Researcher: A phenylalanine stands out at this site, between an aspartate cluster and a helix bearing lysine and tyrosine. The target is a polymerase nucleotidyl transferase domain-containing protein from Bacteroidota.

Target: MIEKSIILGLILKIANSINPDKIFLIGSYASGNANNDSDIDLLVIKETKEPKYKRSIEIQRLLIGTKLPVDVVVYTNEEFEKEKNKNYSFVNVAIQDAQLMYERK

Starting 68-residue minibinder: MKKSKKMLKALLYDYIQEIKERGFSKEDAEEIKKKGEDFLDEVEEGGPSFQELQDYIAKLIEEKEKNQ

In silico complex, binder last:
């Protein structure tokens, strides 16, 4: 299982490189149910014009040398605010146990 | 906890809605949706990662764009 200090360092690496608005830890690490096979699941809030299914590519490239099992989805602020209250949306489901790990000042 | 089918399906459906908004026909979007659902069902333990779903959907979209 990956230590929290390593997760925090990963989050700061992402934040310093791509300047997102927010990063949430989601999934099993956020809920406290992670095991040795669990991915570090991140929801990143960042302004972009890229299609949703392509947005994680730059972050995955940034992290390739770390060899950490990171899994990323990216939403804009507008999408996040619109969808967080929409029953059964990805955002609504993901934020139930989420931990806000980074927020731009 | 491993990613749930609920979470993965929600992500898939969000991608399908986006391609409809970007001009894909209803027929093409439904085809990609069906293939995405089959992909999620084929992975028995733990389901696919978000990146695996993203890569598969990107492949299907590129295939449709090349056939136009």
């Amino acid at each position: 299982m990956i230590e929290k200090s390593i997760i925090l360092g990963l989050i700061l690496k992402i934040a310093n490189s791509i300047n997102p608005d927010k990063i949430f830890l989601i999934g099993s690490y956020a809920s406290g149910n992670a095991n040795n096979d669990s991915d570090i699941d991140l929801l990143v809030i960042k302004e972009t014009k890229e299609p949703k299914y392509k947005r994680s590519i730059e972050i995955q490239r940034l992290l390739i040398g770390t060899k950490l099992p990171v899994d990323v989805v990216v939403y804009t602020n507008e999408e996040f605010e619109k969808e967080k209250n929409k029953n059964y949306s990805f955002v609504n489901v993901a934020i139930q146990d989420a931990q806000l790990m980074y927020e731009r000042k | 906890m491993k990613k749930s089918k609920k979470m993965l399906k929600a992500l898939l459906y969000d991608y399908i809605q986006e391609i409809k908004e970007r001009g894909f026909s209803k027929e093409d979007a439904e085809e990609i949706k069906k293939k995405g659902e089959d992909f999620l069902d084929e992975v028995e333990e733990g389901g696919p990662s978000f990146q695996e779903l993203q890569d598969y959907i990107a492949k299907l979209i590129e295939e449709k764009e090349k056939n136009q």

Modeller: That is target Phe90, which the binder meets with its first and third helices. Every structure and binding effect here is computed, not measured.

Researcher: Binder Ser4, in the first helix, has no lasting target contact. What does Ser4Lys do?

Modeller: The modelled interface improves. Lys4 forms salt bridges with target Asp39, Asp41 and Asp71, while binder Lys3 shifts from that cluster toward target Val93 and Asp97. Two lysines probably cover two acidic spots. This becomes the working design.

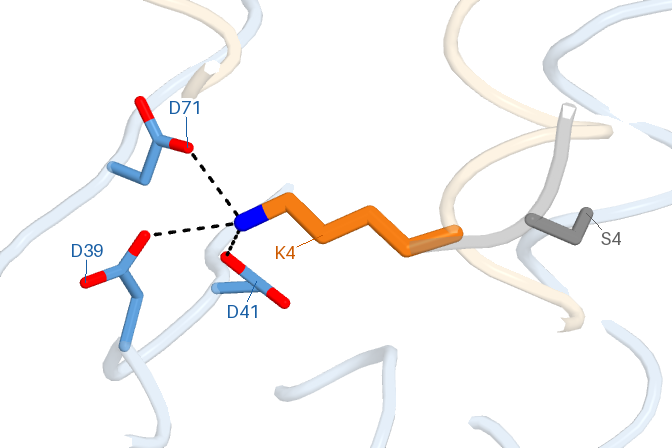
Ser4Lys by target Asp39, Asp41 and Asp71, with the old side chain gray, the new orange and target residues blue. Throughout, dashed lines are the polar contacts of just the one model drawn; the text goes by what most predictions agree on, which may be fewer bonds.

Researcher: Binder Lys3 now holds target Val93 and Asp97, Leu11 touches target Val73, Tyr75 and Phe90, and Glu18 meets target Pro51 and Lys52. What about Lys3Leu, Leu11Phe and Glu18Asp?

Modeller: They are predicted to impair binding greatly. Leu3 loses the salt bridge, Phe11 loses target Tyr75, and Asp18 loses target Pro51. Lost charge pairing and altered packing may both contribute.

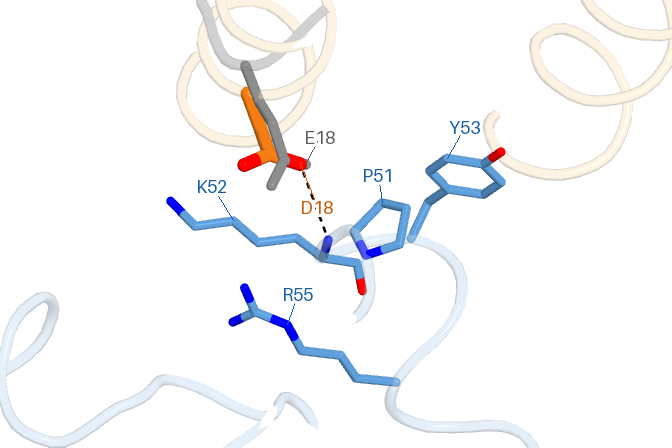
Glu18Asp by target Pro51, Lys52 and Arg55.

Researcher: And Ala10Gly, Asp14Ile and Tyr15Gln? Ala10 touches target Phe90, Asp14 bonds with target Lys52 and Tyr75, and Tyr15 lies against target Lys52 and Tyr53.

Modeller: The modelled interface deteriorates sharply. Ile14 trades those bonds for packing against target Glu83 and Ser89, Gln15 disengages, and Gly10 only grazes the target. Glycine may also loosen the helix.

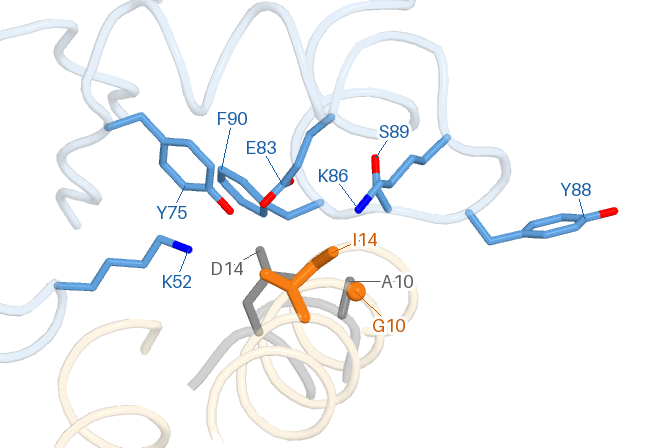
Asp14Ile and Ala10Gly by target Lys52, Tyr75 and Phe90.

Researcher: What of Tyr15Met, Gln51Lys and Ile61Val? Tyr15 and Ile61 both touch target Tyr53, and Gln51 hydrogen-bonds to target Gln60.

Modeller: The trio is predicted to improve binding and joins the working design. All three keep their packing partners, though Lys51 drops the Gln60 hydrogen bond. Binder Glu18 gains a salt bridge to target Arg55, and binder Asp14 swaps its salt bridge for a bond to target Phe90's backbone. The helices may seat better, but no single mutation can take credit.

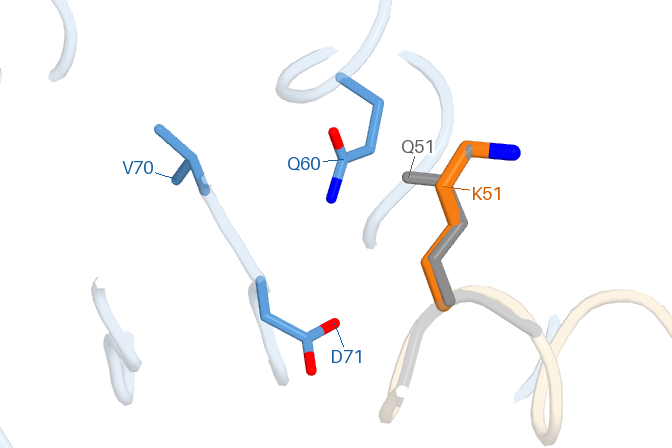
Gln51Lys by target Gln60 and Asp71.

Researcher: Binder Ser49, in a loop, brushes target Asp39 and Asp71. Does Ser49Thr matter?

Modeller: Predicted binding is about the same, so serine stays. Threonine makes equally faint contacts, suggesting its extra methyl finds little to touch.

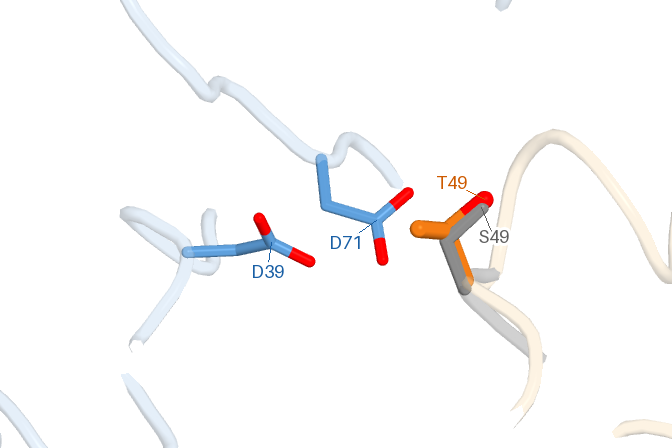
Ser49Thr by target Asp39 and Asp71.

Researcher: Take Lys3Tyr, Glu18Leu and Ile57Val. Lys3 pairs with target Asp97, Glu18 with target Arg55, and Ile57 touches target Tyr53.

Modeller: The modelled interface deteriorates greatly. Tyr3 reaches target Gly27 and Val57 keeps its contact, but both salt bridges vanish, as does position 18's hydrogen bond to target Lys52's backbone. Packing probably cannot replace those polar links.

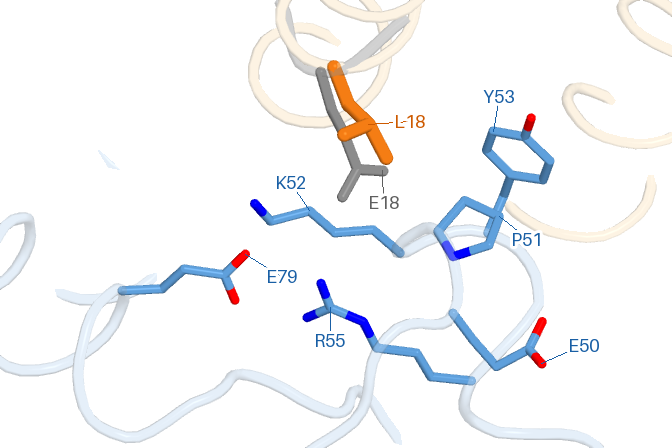
Glu18Leu by target Pro51, Lys52 and Arg55.

Researcher: How about Lys4Glu, Phe50His and Gln54Met? Lys4 holds the aspartate cluster, Phe50 touches target Asp41, Asp71, Val73 and Phe90, and Gln54 hydrogen-bonds to target Ser56 and the Val72 backbone.

Modeller: They are predicted to impair binding. Glu4 disengages, plausibly repelled by the aspartates. His50 adds a bond to Asp71 but loses Asp41, and Met54 makes neither hydrogen bond.

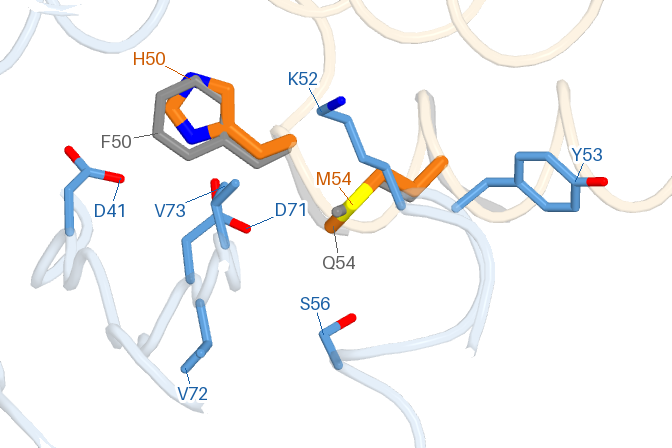
Phe50His and Gln54Met by target Ser56, Asp71 and Val72.

Researcher: Binder Glu18 pairs with target Arg55, Ala58 touches target Tyr53, and Glu65 has no stable partner. What follows from Glu18Asp, Ala58Gly and Glu65Arg?

Modeller: The modelled interface holds level, and the working design stands. Asp18 loses the salt bridge but keeps its bond to target Lys52's backbone, while Gly58 and Arg65 skim Tyr53. That bridge seems dispensable here, hinting that Lys3Leu or Leu11Phe drove the earlier loss involving Glu18Asp.

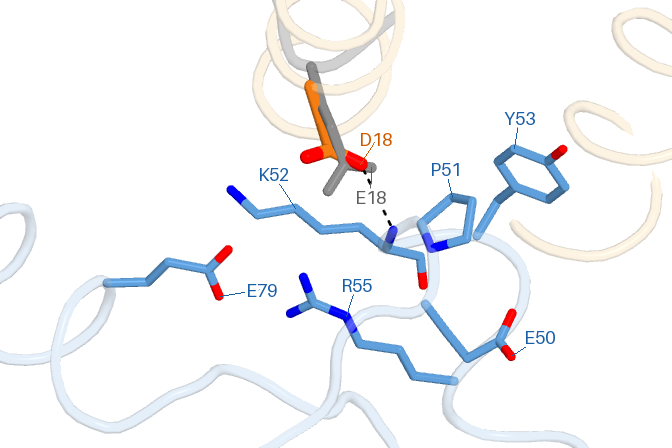
Glu18Asp by target Lys52, Arg55 and Glu79.

Researcher: And Leu11Ala, Ile19Leu and Ala58Val? Leu11 sits on target Val73, Tyr75 and Phe90, the other two on target Tyr53.

Modeller: The modelled interface deteriorates steeply. Leu19 and Val58 still touch Tyr53, but Ala11 reaches only Phe90. A gap over the hydrophobic patch is a plausible cause, though not an isolated one.

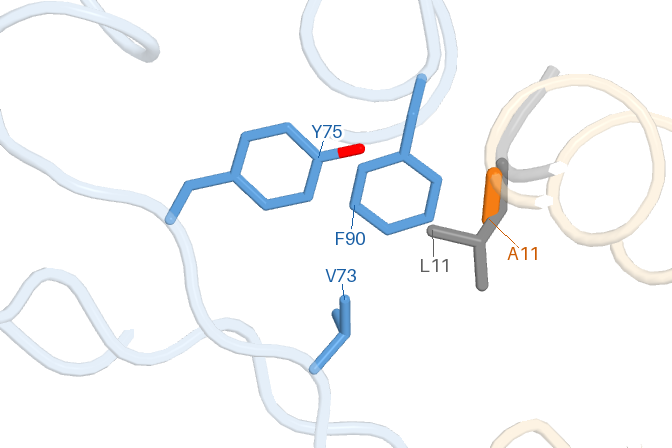
Leu11Ala by target Val73, Tyr75 and Phe90.

Researcher: What does Gln54Arg do alone, given glutamine's bonds to target Ser56 and Val72?

Modeller: It is predicted to impair binding. Arginine bonds to the backbone of target Arg55 and Val72 but loses Ser56. Its length and charge may fit poorly beside this basic stretch.

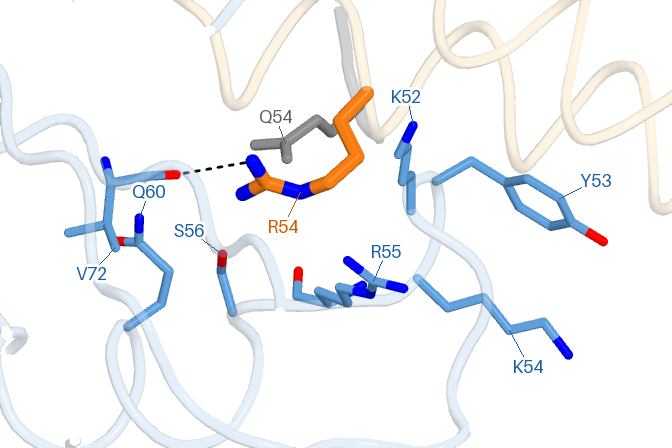
Gln54Arg by target Arg55, Ser56 and Val72.

Researcher: Binder Met15 rests against target Lys52 and Tyr53. What about Met15Trp?

Modeller: The modelled interface deteriorates severely. Tryptophan keeps both partners, and binder Asp14 regains its salt bridge, but binder Asp14 and Arg22 lose their bonds to the backbone of target Phe90 and Lys49, respectively. The bulky ring may displace the helix.

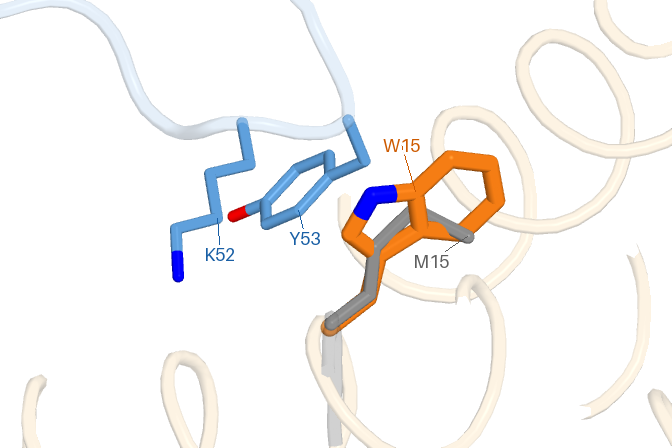
Met15Trp by target Lys52 and Tyr53.

Researcher: And Met7Tyr, where methionine covers target Phe90, Val93 and Ala94?

Modeller: Predicted binding hardly changes, so methionine stays. Tyrosine adds target Ile26 and Gly27, while binder Lys3 loses target Val93 and Asp97. The gains and losses may cancel.

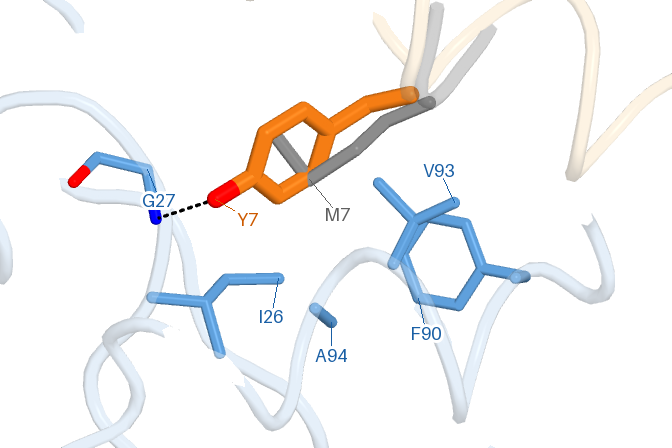
Met7Tyr by target Ile26, Gly27 and Phe90.

Researcher: Consider Leu11Gln, Phe50Met and Gln54Leu. Leu11 and Phe50 share target Val73 and Phe90, and Gln54 bonds to target Ser56 and Val72.

Modeller: Together they are predicted to impair binding greatly. Gln11 bonds to target Tyr75 but leaves Val73, Met50 loses target Asp41, and Leu54 makes only glancing contacts. Polarity seems misplaced: an amide on a greasy patch, a hydrocarbon beside hydrogen-bonding groups.

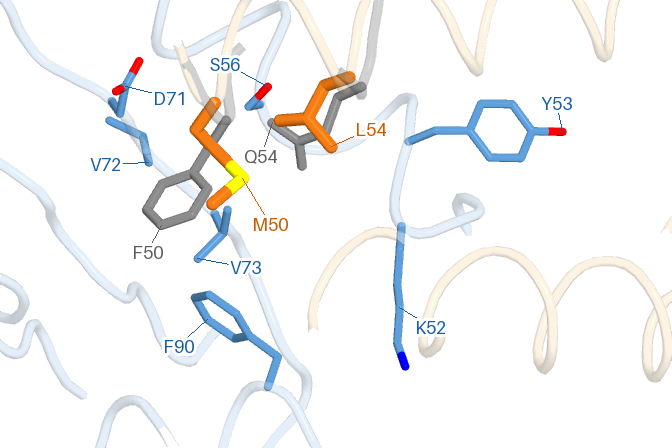
Phe50Met and Gln54Leu by target Ser56, Val73 and Phe90.

Researcher: What of Lys4Arg, Met7His and Ala10Asn? Lys4 bridges the three target aspartates, while Met7 and Ala10 touch target Phe90.

Modeller: The modelled interface deteriorates. Arg4 misses target Asp39, while His7 and Asn10 bond to the backbone of target Phe90 and Tyr88. Those bonds may not repay the cost of burying polar groups.

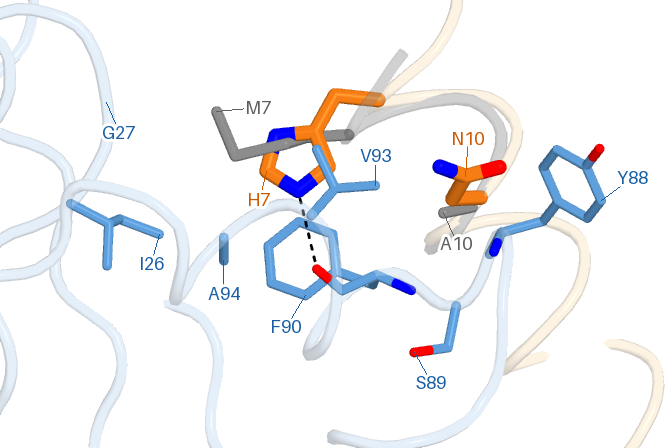
Met7His and Ala10Asn by target Tyr88, Phe90 and Val93.

Researcher: Binder Arg22 bonds to target Lys49's backbone, Phe50 reaches target Asp41 and Phe90, and Gln54 bonds to target Ser56 and Val72. How do Arg22Ile, Phe50Leu and Gln54Phe fare?

Modeller: They are predicted to impair binding severely. All those interactions go, although Phe54 lies against target Tyr53, Ser56 and Val73. Losses on both helices probably add up.

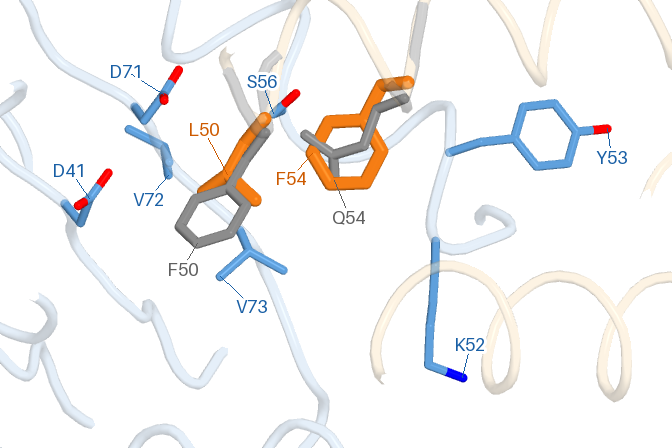
Phe50Leu and Gln54Phe by target Asp41, Ser56 and Val73.

Researcher: And Gln54Tyr alone? Besides its two hydrogen bonds, glutamine touches target Tyr53.

Modeller: The modelled interface deteriorates. The ring meets target Tyr53, Ser56 and Val73 but makes neither bond, so extra packing appears a poor substitute.

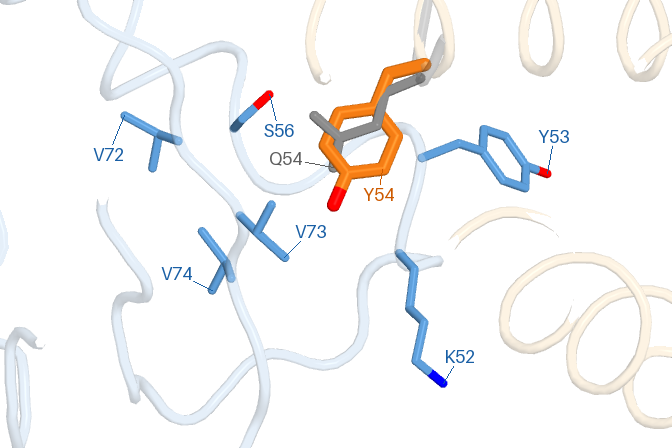
Gln54Tyr by target Tyr53, Ser56 and Val73.

Researcher: What if Gln54Val puts something smaller among the same partners?

Modeller: That is also predicted to impair binding. Valine keeps only target Tyr53, which binder Ile57 loses. With larger and smaller replacements both falling short, glutamine's paired hydrogen bonds look like the important feature.

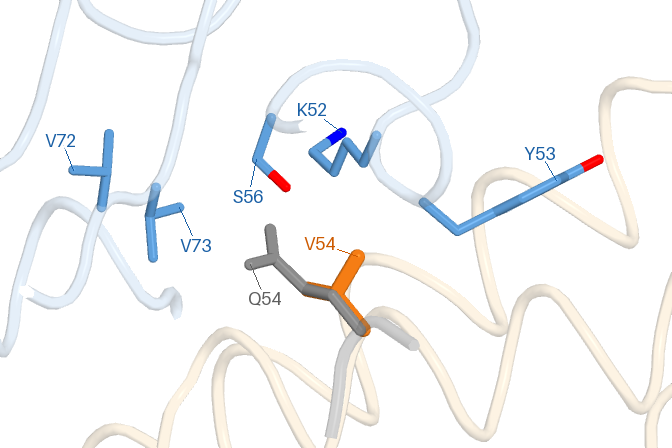
Gln54Val by target Tyr53, Ser56 and Val72.

Researcher: Binder Phe50 spans target Asp41, Asp71, Val73 and Phe90. What does Phe50Asn do?

Modeller: The modelled interface deteriorates. Asparagine adds a hydrogen bond to Asp71 but loses Asp41 and Phe90, and binder Lys4 also loses Asp41. The ring's reach probably links the acidic and hydrophobic patches.

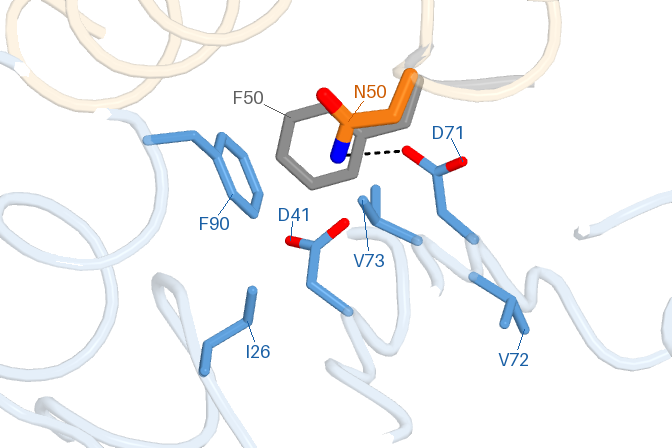
Phe50Asn by target Asp41, Asp71 and Phe90.

Researcher: And Met15Lys, where methionine contacts target Lys52 and Tyr53?

Modeller: It is predicted to impair binding. Lys15 finds no stable partner, perhaps repelled by Lys52, and binder Leu11 slips off target Val73.

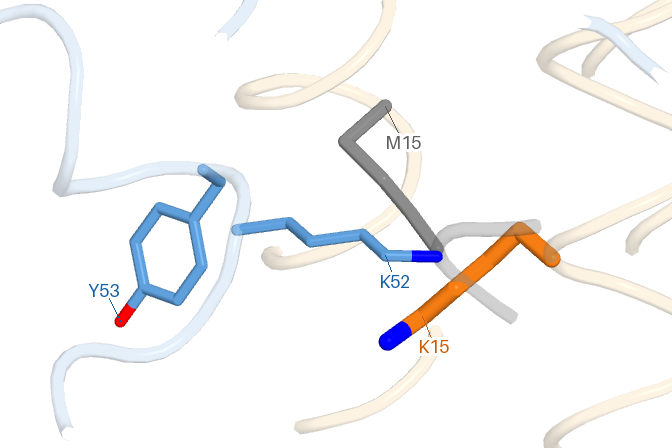
Met15Lys by target Lys52 and Tyr53.

Researcher: Which design comes out best overall?

Modeller: The working design carrying Ser4Lys, Tyr15Met, Gln51Lys and Ile61Val. Its modelled interface improves greatly on the start and is confidently predicted.

Final sequence: MKKKKKMLKALLYDMIQEIKERGFSKEDAEEIKKKGEDFLDEVEEGGPSFKELQDYIAKLVEEKEKNQ

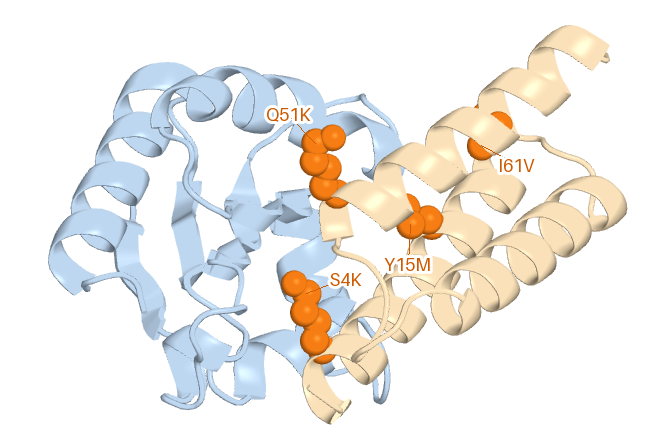
The final complex, with the target pale blue, the binder pale orange and the mutated side chains as orange spheres.

Researcher: What does this target want from a binder?

Modeller: The predictions favor a hydrophobic centre, with binder Leu11 and Phe50 over target Val73 and Phe90, flanked by binder Ala10 and methionine or tyrosine at 7. Around it, they favor lysines at binder positions 4 and 3, facing the target's aspartate cluster and Asp97, and glutamine at 54 for target Ser56 and Val72. Position 15 seems best served by a flexible, uncharged chain such as methionine. Hydrogen bonds from binder positions 14, 18 and 22 also look useful, though that evidence comes from combined mutations.

They disfavor tryptophan or lysine at 15, replacing Gln54, and giving up the phenyl ring at 50. Less certainly, they also argue against a negative charge at 4 and a tiny or polar side chain at 11.